# Mutating a minibinder against a LuxR family transcriptional regulator

The target, a LuxR family transcriptional regulator from Hyphomicrobiales (possibly a single domain): MLEGAFSQIELDRLDSARTLSDVSDFVNLARDRMGLAHCIYHCPTLRGFSAANPLLLLTYNEDWVEHYKRSQYVRIDPVVHAAARSMLPIDWSKLDRTPSKVRRLFNESIDAGVGRQGLTVPIRGPVHGMWALMSITTNDTEREWSLRRDQFKKEALLLAYCVHEAVVRIQNEAPVIDFNLITRRECEALSWIAEGKTIEDVGVILGISDETVKAHLDSARSKLSALNRPHAVAKAFRMGLIY

The starting minibinder, 94 residues long: HPAPEAVLEAIEQRLGPFIHEQREEKRRREARGEEISREEAKRIVRRLDEFQDELSALRDRVRRLAAERGDSAAIRELLQRVKELKEAAYPVLD

Predicted starting complex, target first:
């Protein structure tokens, strides 16, 4: 089945990973077995992480990450923008580089040793609102890339979802300290409000009174430290509590 | 092989006229109410990326000389000139 970079023994190793360090070791192995310059896993939606401080499993120096943050490149990065609209690997060579800030971003990443060519796999799920990115890079010429990219797309898709599943499993198995987390009912109420339902509609859907729905929404808002219900809904999406 | 200063000058002598030509072509397109085609924009970006690659290779060569022979005012000035040319190549299609 996997004749390329990964044997069943190697995939079994990832299935038995117990720590994020174990997954990081696999990411380095995958880089070497696929003949890549680098692999990058990025997930801001895990418990204990955020957009400002995401989980990163990198094969290169963090100096580029710090520069990327200081430059606020997320605002103009066409890979990030394309990832929001695609379920399939994004070939960096096909992105529009007409804007000068985009050309600067890619030239600086090449200069930092990230790679000349790359693919990014957008990852969604398994829980509502969770997303991640898995990127692979090479120093291929344009011609070499054109010959290899279709196989890399297949391998990167498999790698991305295997790595992401291991990360999610490890996080789910980690000890959880109860911090007055949003209840199931509070999440259900927020989710239906996010769907555009009225409080009365939510009451009918959940089989509870309007006043009970309001209590759930107010409790959720308080636990999220939100100023109002729309703010609570936005925070719940960002934290992966609803979809 | 050619001195780094000579390589830089050769790059500049090609890049400068290219940037000028693209700015003039942009002005003419705007005067006629025309937009640049996707294909032409890609061709220009590819050419600019080739210049960026040449400049990065030169920068890396100069950095290796600095590591072998020590940093100097001449090396720092050369690296600054490379940086300035790389910066000039970014806004061509703005």
């Amino acid at each position: 089945m996997l004749e390329g970079a990964f044997s069943q023994i190697e995939l079994d190793r990832l299935d038995s990973a117990r720590t994020l360090s174990d997954v990081s070791d696999f990411v380095n192995l995958a880089r070497d077995r696929m003949g890549l310059a680098h692999c990058i896993y990025h997930c801001p939606t895990l418990r204990g992480f955020s957009a400002a401080n995401p989980l990163l499993l990198l094969t290169y120096n963090e100096d580029w990450v710090e520069h990327y943050k200081r430059s606020q490149y997320v605002r103009i990065d066409p890979v990030v923008h394309a990832a929001a609209r695609s379920m399939l690997p994004i070939d960096w060579s096909k992105l529009d580089r007409t804007p000068s800030k985009v050309r600067r971003l890619f030239n600086e990443s090449i200069d930092a040793g990230v790679g000349r060519q790359g693919l990014t796999v957008p990852i969604r799920g398994p829980v509502h609102g969770m997303w991640a990115l898995m990127s692979i890079t090479t120093n291929d010429t344009e011609r070499e890339w054109s010959l290899r990219r279709d196989q890399f797309k297949k391998e990167a898709l498999l790698l991305a979802y295997c790595v992401h599943e291991a990360v999610v499993r490890i996080q789910n198995e980690a000890p959880v300290i109860d911090f007055n987390l949003i209840t199931r009912r509070e999440c259900e109420a927020l989710s239906w409000i996010a769907e555009g339902k009225t409080i009365e509609d939510v009451g009918v859907i959940l089989g509870i009174s309007d006043e009970t729905v309001k209590a759930h929404l107010d409790s959720a808002r308080s636990k999220l430290s939100a100023l109002n219900r729309p703010h609570a809904v936005a925070k719940a999406f960002r934290m992966g509590l609803i979809y | 092989h050619p001195a780094p200063e000579a390589v830089l000058e050769a790059i500049e002598q090609r890049l400068g006229p290219f940037i000028h030509e693209q700015r003039e072509e942009k002005r003419r397109r705007e005067a006629r109410g025309e937009e640049i085609s996707r294909e032409e924009a890609k061709r220009i970006v590819r050419r600019l990326d080739e210049f960026q690659d040449e400049l990065s290779a030169l920068r890396d060569r100069v950095r290796r000389l600095a590591a072998e022979r020590g940093d100097s005012a001449a090396i720092r000035e050369l690296l600054q000139r490379v940086k300035e040319l790389k910066e000039a190549a970014y806004p061509v299609l703005d």

The site centered on a target helix bearing Ser100, Arg103, Arg104, Asn107, Ile110 and Asp111, flanked by the target's loop residues Arg97 and Thr98 and its strand residue Arg116. The binder faced this largely polar, arginine-rich surface with its second and third helices and its tail.

All structures here were computed, so every effect on binding is a prediction, not a measurement.

## Round 1: p.Asp53Tyr/p.Ala89Ser

Predicted binding was stronger with this pair, which became the best design so far. On binder helix 2, Asp53 had formed a salt bridge with target Arg116. Tyr53 lay against that arginine instead, a plausible match because aromatic rings associate well with guanidinium groups. On helix 3, Ser89 kept alanine's backbone hydrogen bond to target Arg103. Binder Lys86 and Tyr90 lost their hydrogen bonds to target Asn107, and neither mutation could be credited alone.

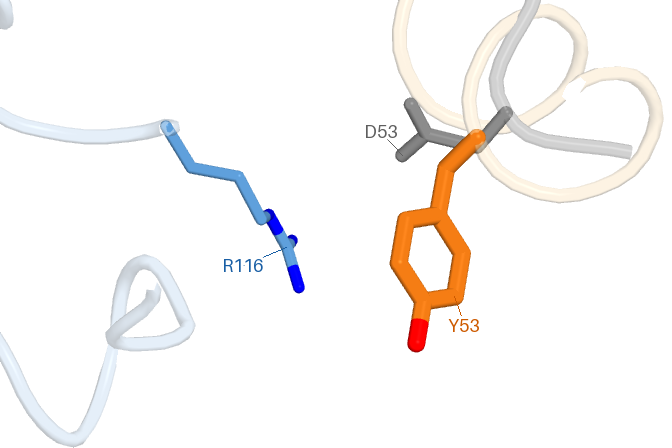
The p.Asp53Tyr mutation beside target Arg116, with the old side chain gray, the new one orange and the target residue blue. Each close-up shows one of several predicted models, with close polar atoms joined by dashes; the text counts only contacts that most of the models share.

## Round 2: p.Glu87Trp/p.Asp94Ser

These mutations were predicted to impair binding severely and were discarded. Binder Glu87, on helix 3, had paired with target Arg104, while Asp94 in the tail had hydrogen-bonded to target Ser100. The variant could not be placed reliably, perhaps because it had lost acidic groups facing a basic surface.

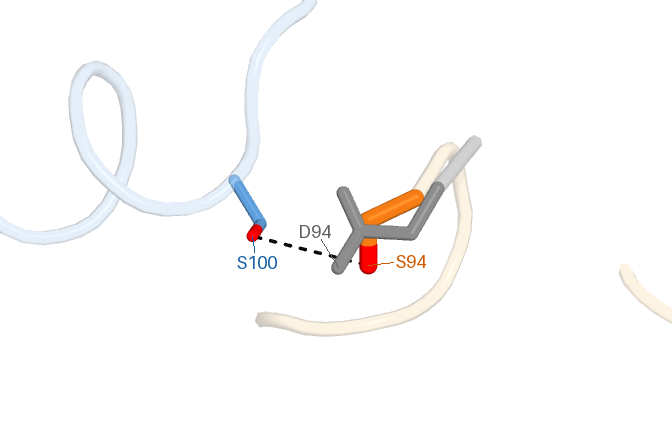
The p.Asp94Ser mutation with target Ser100.

## Round 3: p.Lys86Met/p.Ser89Ile

The predicted effect was strongly negative, so Lys86 and Ser89 stayed. Uncharged methionine could not maintain lysine's salt bridge to target Asp111, and Ile89 only grazed target Arg103, where serine had made a backbone hydrogen bond. Binder Ser56 also lost its hydrogen bond to target Asp111, and binder Arg59 its packing there, suggesting that the cluster around this aspartate had loosened.

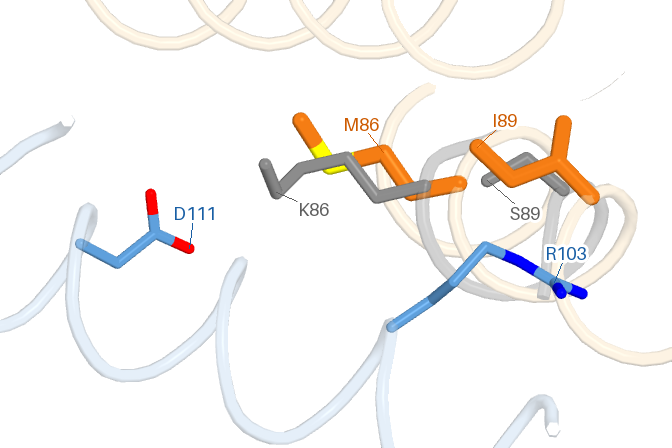
The p.Lys86Met/p.Ser89Ile mutations with target Arg103 and Asp111.

## Round 4: p.Leu48Tyr/p.Glu87Gln

Predicted binding was much weaker, and the pair was dropped. Leu48, on binder helix 2, had rested against target Arg103. Glutamine preserved the shape of binder Glu87 but removed the charge that paired with target Arg104. Either that loss or tyrosine's bulk could have been responsible, but no dependable model of the complex emerged.

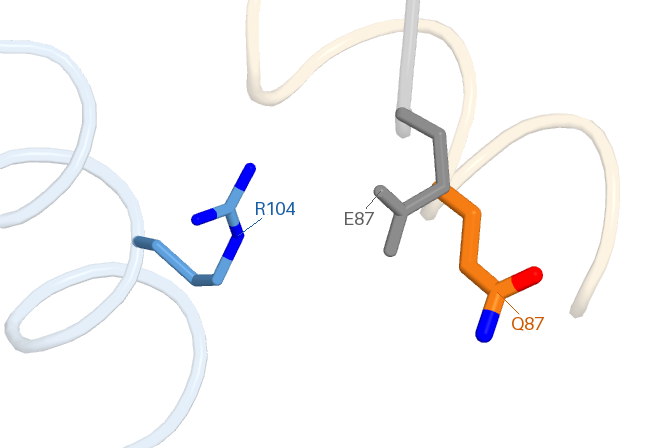
The p.Glu87Gln mutation with target Arg104.

## Round 5: p.Arg59Ser/p.Tyr90Glu

This combination was expected to hurt binding greatly and was not kept. Arg59, on binder helix 2, had formed a salt bridge with target Asp111, and Tyr90, on helix 3, had lain across target Arg103, Arg104 and Asn107. The variant's placement was uncertain, though serine was probably too short to reach, and glutamate offered no broad ring for packing.

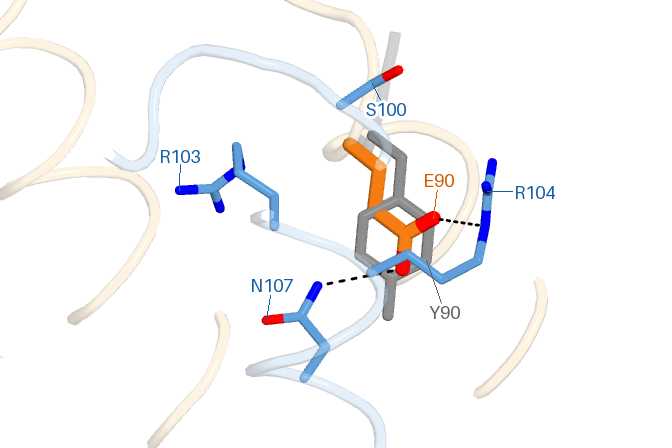
The p.Tyr90Glu mutation with target Ser100, Arg103, Arg104 and Asn107.

## Round 6: p.Asp49Trp/p.Pro91Asn

Predicted binding was reduced, leaving the best design so far in place. Binder Asp49 (helix 2) and Pro91 (helix 3) had only skimmed the target. Trp49 reached target Phe106, Ile110 and Arg116 and hydrogen-bonded to that arginine's backbone, while Asn91 found no lasting partner.

The binder shifted, gaining contacts with target Asp96 and Thr98. However, binder Glu87 lost its salt bridge to target Arg104, and target Arg103 lost the packing of binder Leu48 and the backbone hydrogen bond from binder Tyr90. The new contacts apparently did not repay those losses.

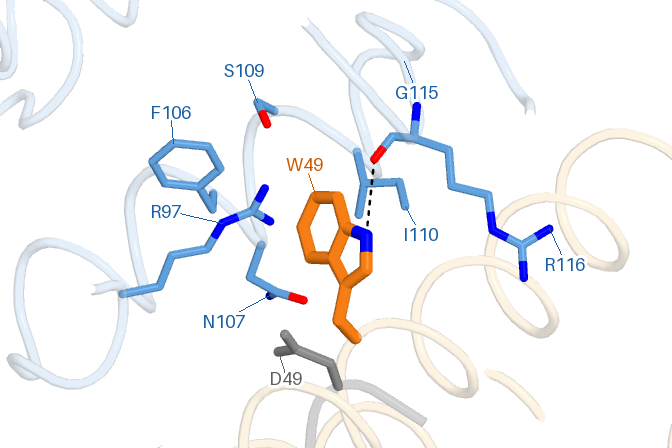
The p.Asp49Trp mutation with target residues including Phe106, Ile110 and Arg116.

## Round 7: p.Val45Asn/p.Lys86Gln

The pair weakened predicted binding and was set aside. On binder helix 2, Asn45 leaned on target Arg103, whereas valine had met target Arg97. Neutral Gln86 gave up the salt bridge to target Asp111. Binder Asp49 gained polar contacts with target Arg103 and Asn107, but binder Gln52, Tyr53 and Arg59 all lost packing, so the disturbance extended along the helix.

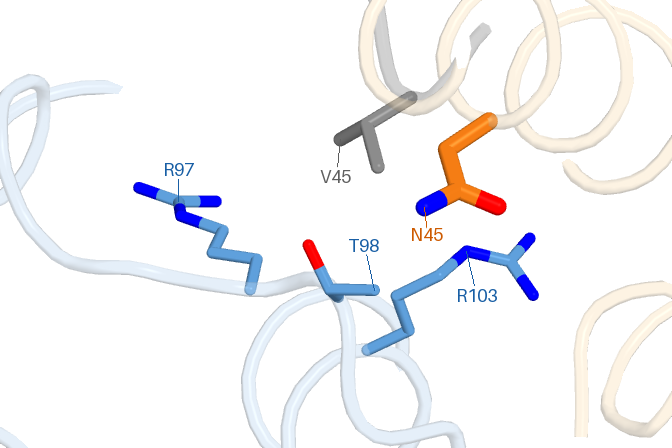
The p.Val45Asn mutation with target Arg97, Thr98 and Arg103.

## Round 8: p.Lys86Arg/p.Leu93Glu

A large drop in predicted binding ruled out these mutations. Arginine retained the charge that binder Lys86 had offered target Asp111, but in a bulkier group. Glutamate put a charge in the tail where Leu93 had nestled against target Thr98. With no trustworthy bound structure, the cause remained open.

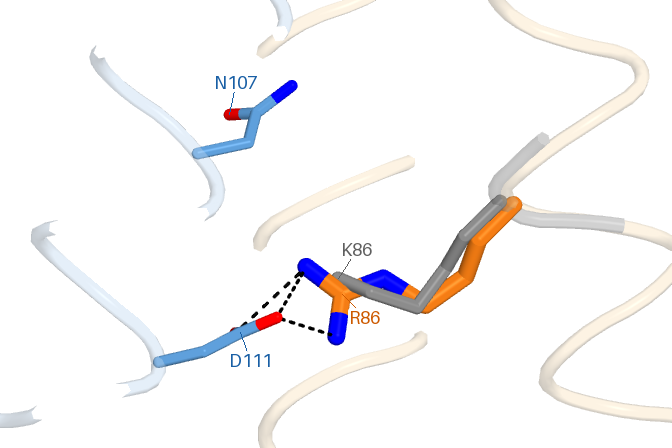
The p.Lys86Arg mutation with target Asn107 and Asp111.

## Round 9: p.Leu48Ala/p.Asp49Asn

Predicted binding was sharply reduced, and neither mutation was carried forward. Alanine removed most of the side chain that had met target Arg103, while asparagine neutralized a residue in glancing contact with target Arg97, Arg103 and Asn107. Lost packing or weaker charge attraction might have contributed, but the complex could not be modeled with confidence.

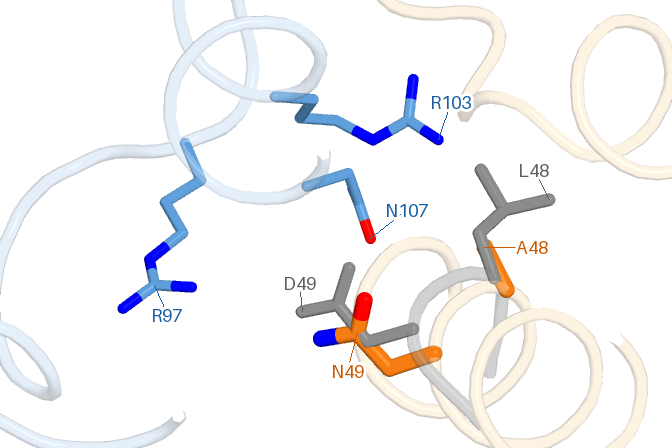
The p.Leu48Ala/p.Asp49Asn variant overlaid on the earlier design's pose, with target Arg97, Arg103 and Asn107.

## Round 10: p.Arg59Pro/p.Glu87Pro

The prolines had a strongly negative predicted effect and were rejected. They replaced the binder's salt-bridge partners for target Asp111 and Arg104, and no convincing bound arrangement remained. Because proline lacks the backbone amide hydrogen that helices rely on, both contact helices may also have been distorted.

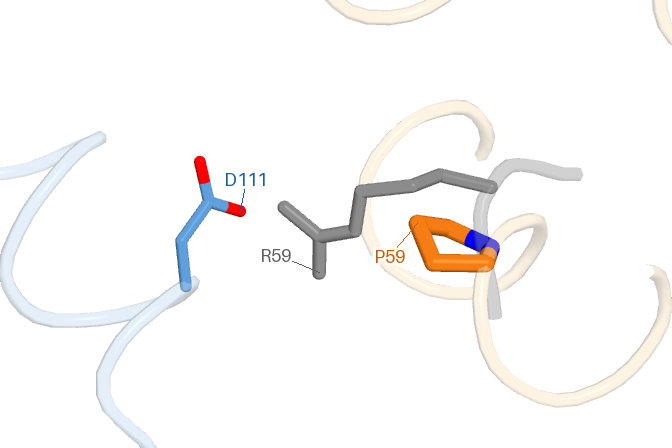
The p.Arg59Pro mutation with target Asp111.

## Round 11: p.Glu87Asn/p.Tyr90Trp

Binding was predicted to be far weaker, so the round 1 design remained the best so far. Shorter, neutral asparagine could not replace the salt bridge to target Arg104, and tryptophan may have fitted poorly in tyrosine's place against the target helix. The variant's position was too uncertain to check either idea.

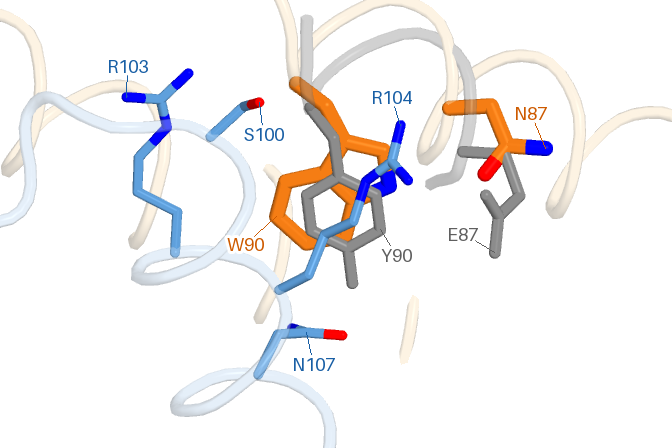
The p.Glu87Asn/p.Tyr90Trp mutations with target Ser100, Arg103, Arg104 and Asn107.

## Round 12: p.Asp49Leu/p.Arg63Lys

Predicted binding was improved, making this the best design so far. Where aspartate had made only marginal contact, Leu49 packed against target Arg97 and Arg103, plausibly using their hydrocarbon stems. Binder position 63, on helix 2, had no persistent target contact before or after. Leucine was thus the likelier contributor, although it was not tested alone.

Binder Val45 also gained contact with target Thr98, and binder Ser56 and Lys86 formed hydrogen bonds to target Asn107. Meanwhile, binder Arg46 lost its salt bridge to target Glu142, and binder Gln52 its packing against target Asn107.

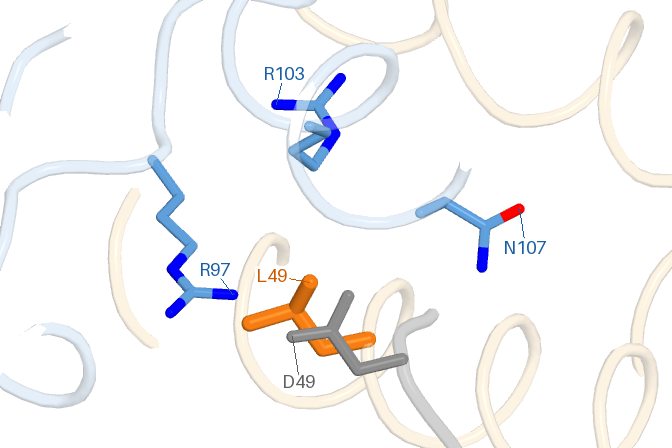
The p.Asp49Leu mutation with target Arg97, Arg103 and Asn107.

## Round 13: p.Tyr53Glu/p.Pro91Leu

These mutations were expected to hurt binding badly and were left behind. Binder Tyr53 had covered target Ile110 and Arg116, while Pro91 had merely brushed target Ser100. Glutamate could in principle pair with the arginine but would suit the isoleucine poorly. The variant had no reliable placement, and an effect of Leu91 could not be excluded.

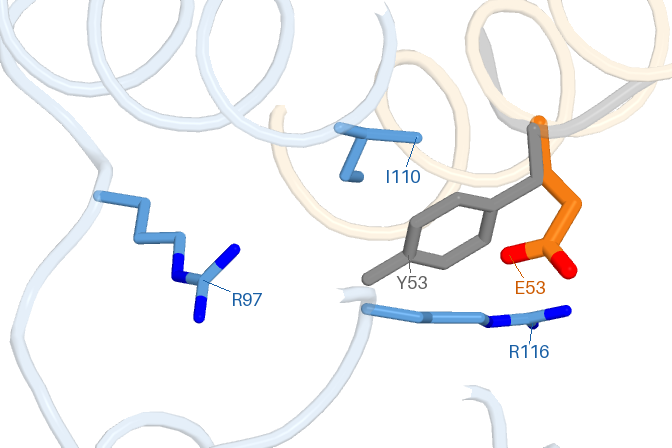
The p.Tyr53Glu mutation, with the variant superimposed on the earlier design's pose, beside target Arg97, Ile110 and Arg116.

## Round 14: p.Ala10Gly/p.Arg46Lys

The predicted effect was positive, and both mutations joined the best design so far. Neither binder position 10 (helix 1) nor 46 (helix 2) engaged the target consistently just before or after the change, so the contacts did not explain the gain.

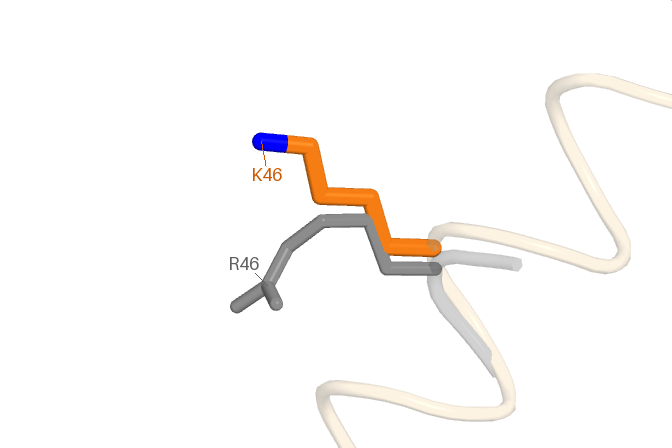
The p.Arg46Lys mutation, with no target residue near enough to draw.

## Round 15: p.Glu24Ala/p.Phe51Leu

Predicted binding was essentially unchanged, and the pair was not adopted. Binder positions 24 (helix 1) and 51 (helix 2) lacked stable target contacts in both designs. Binder Arg59 lost its salt bridge to target Asp111 without an evident net cost.

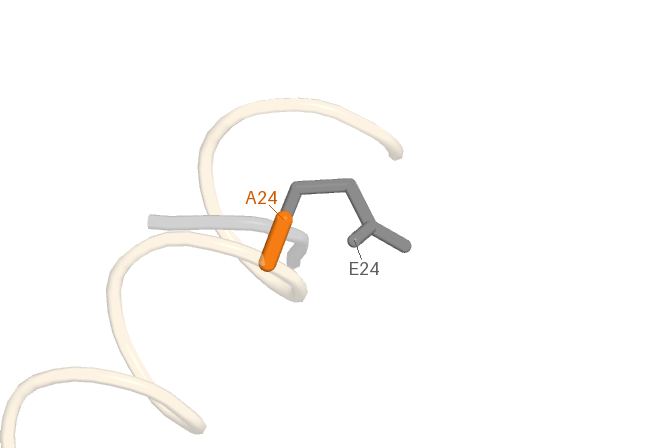
The p.Glu24Ala mutation, with no target residue close enough to show.

## The resulting design

The round 14 design was the overall best, with much stronger predicted binding than the start and a confidently modeled interface. It carried p.Ala10Gly/p.Arg46Lys/p.Asp49Leu/p.Asp53Tyr/p.Arg63Lys/p.Ala89Ser.

Its sequence: HPAPEAVLEGIEQRLGPFIHEQREEKRRREARGEEISREEAKRIVKRLLEFQYELSALRDRVKRLAAERGDSAAIRELLQRVKELKEASYPVLD

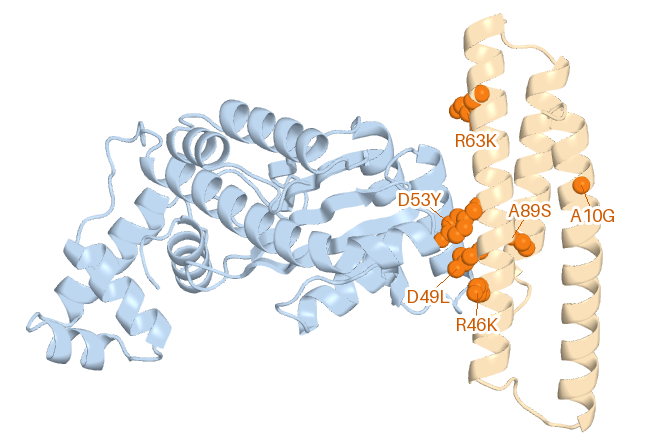
The final complex, with the target pale blue, the binder pale orange and side chains that differ from the start as orange spheres.

## What this target wanted from a binder

The predictions favored packing against the target's arginines along binder helix 2: aliphatic Val45 against target Arg97 and Thr98, medium-sized Leu49 against target Arg97 and Arg103, and aromatic Tyr53 against target Ile110 and Arg116. On helix 3, they favored Tyr90 across target Arg103, Arg104 and Asn107.

They also favored keeping specific polar partners. Binder Ser56 and the basic Arg59 and Lys86 met target Asp111, acidic binder Glu87 paired with target Arg104, and binder Asp94 hydrogen-bonded to target Ser100.

Because mutations came in pairs, rules for single positions remained inferences. Within that limit, the predictions argued against replacing binder Leu48, Lys86, Glu87 or Tyr90, placing tryptophan or asparagine at 49, returning an acid to 53, or adding prolines to the contact helices.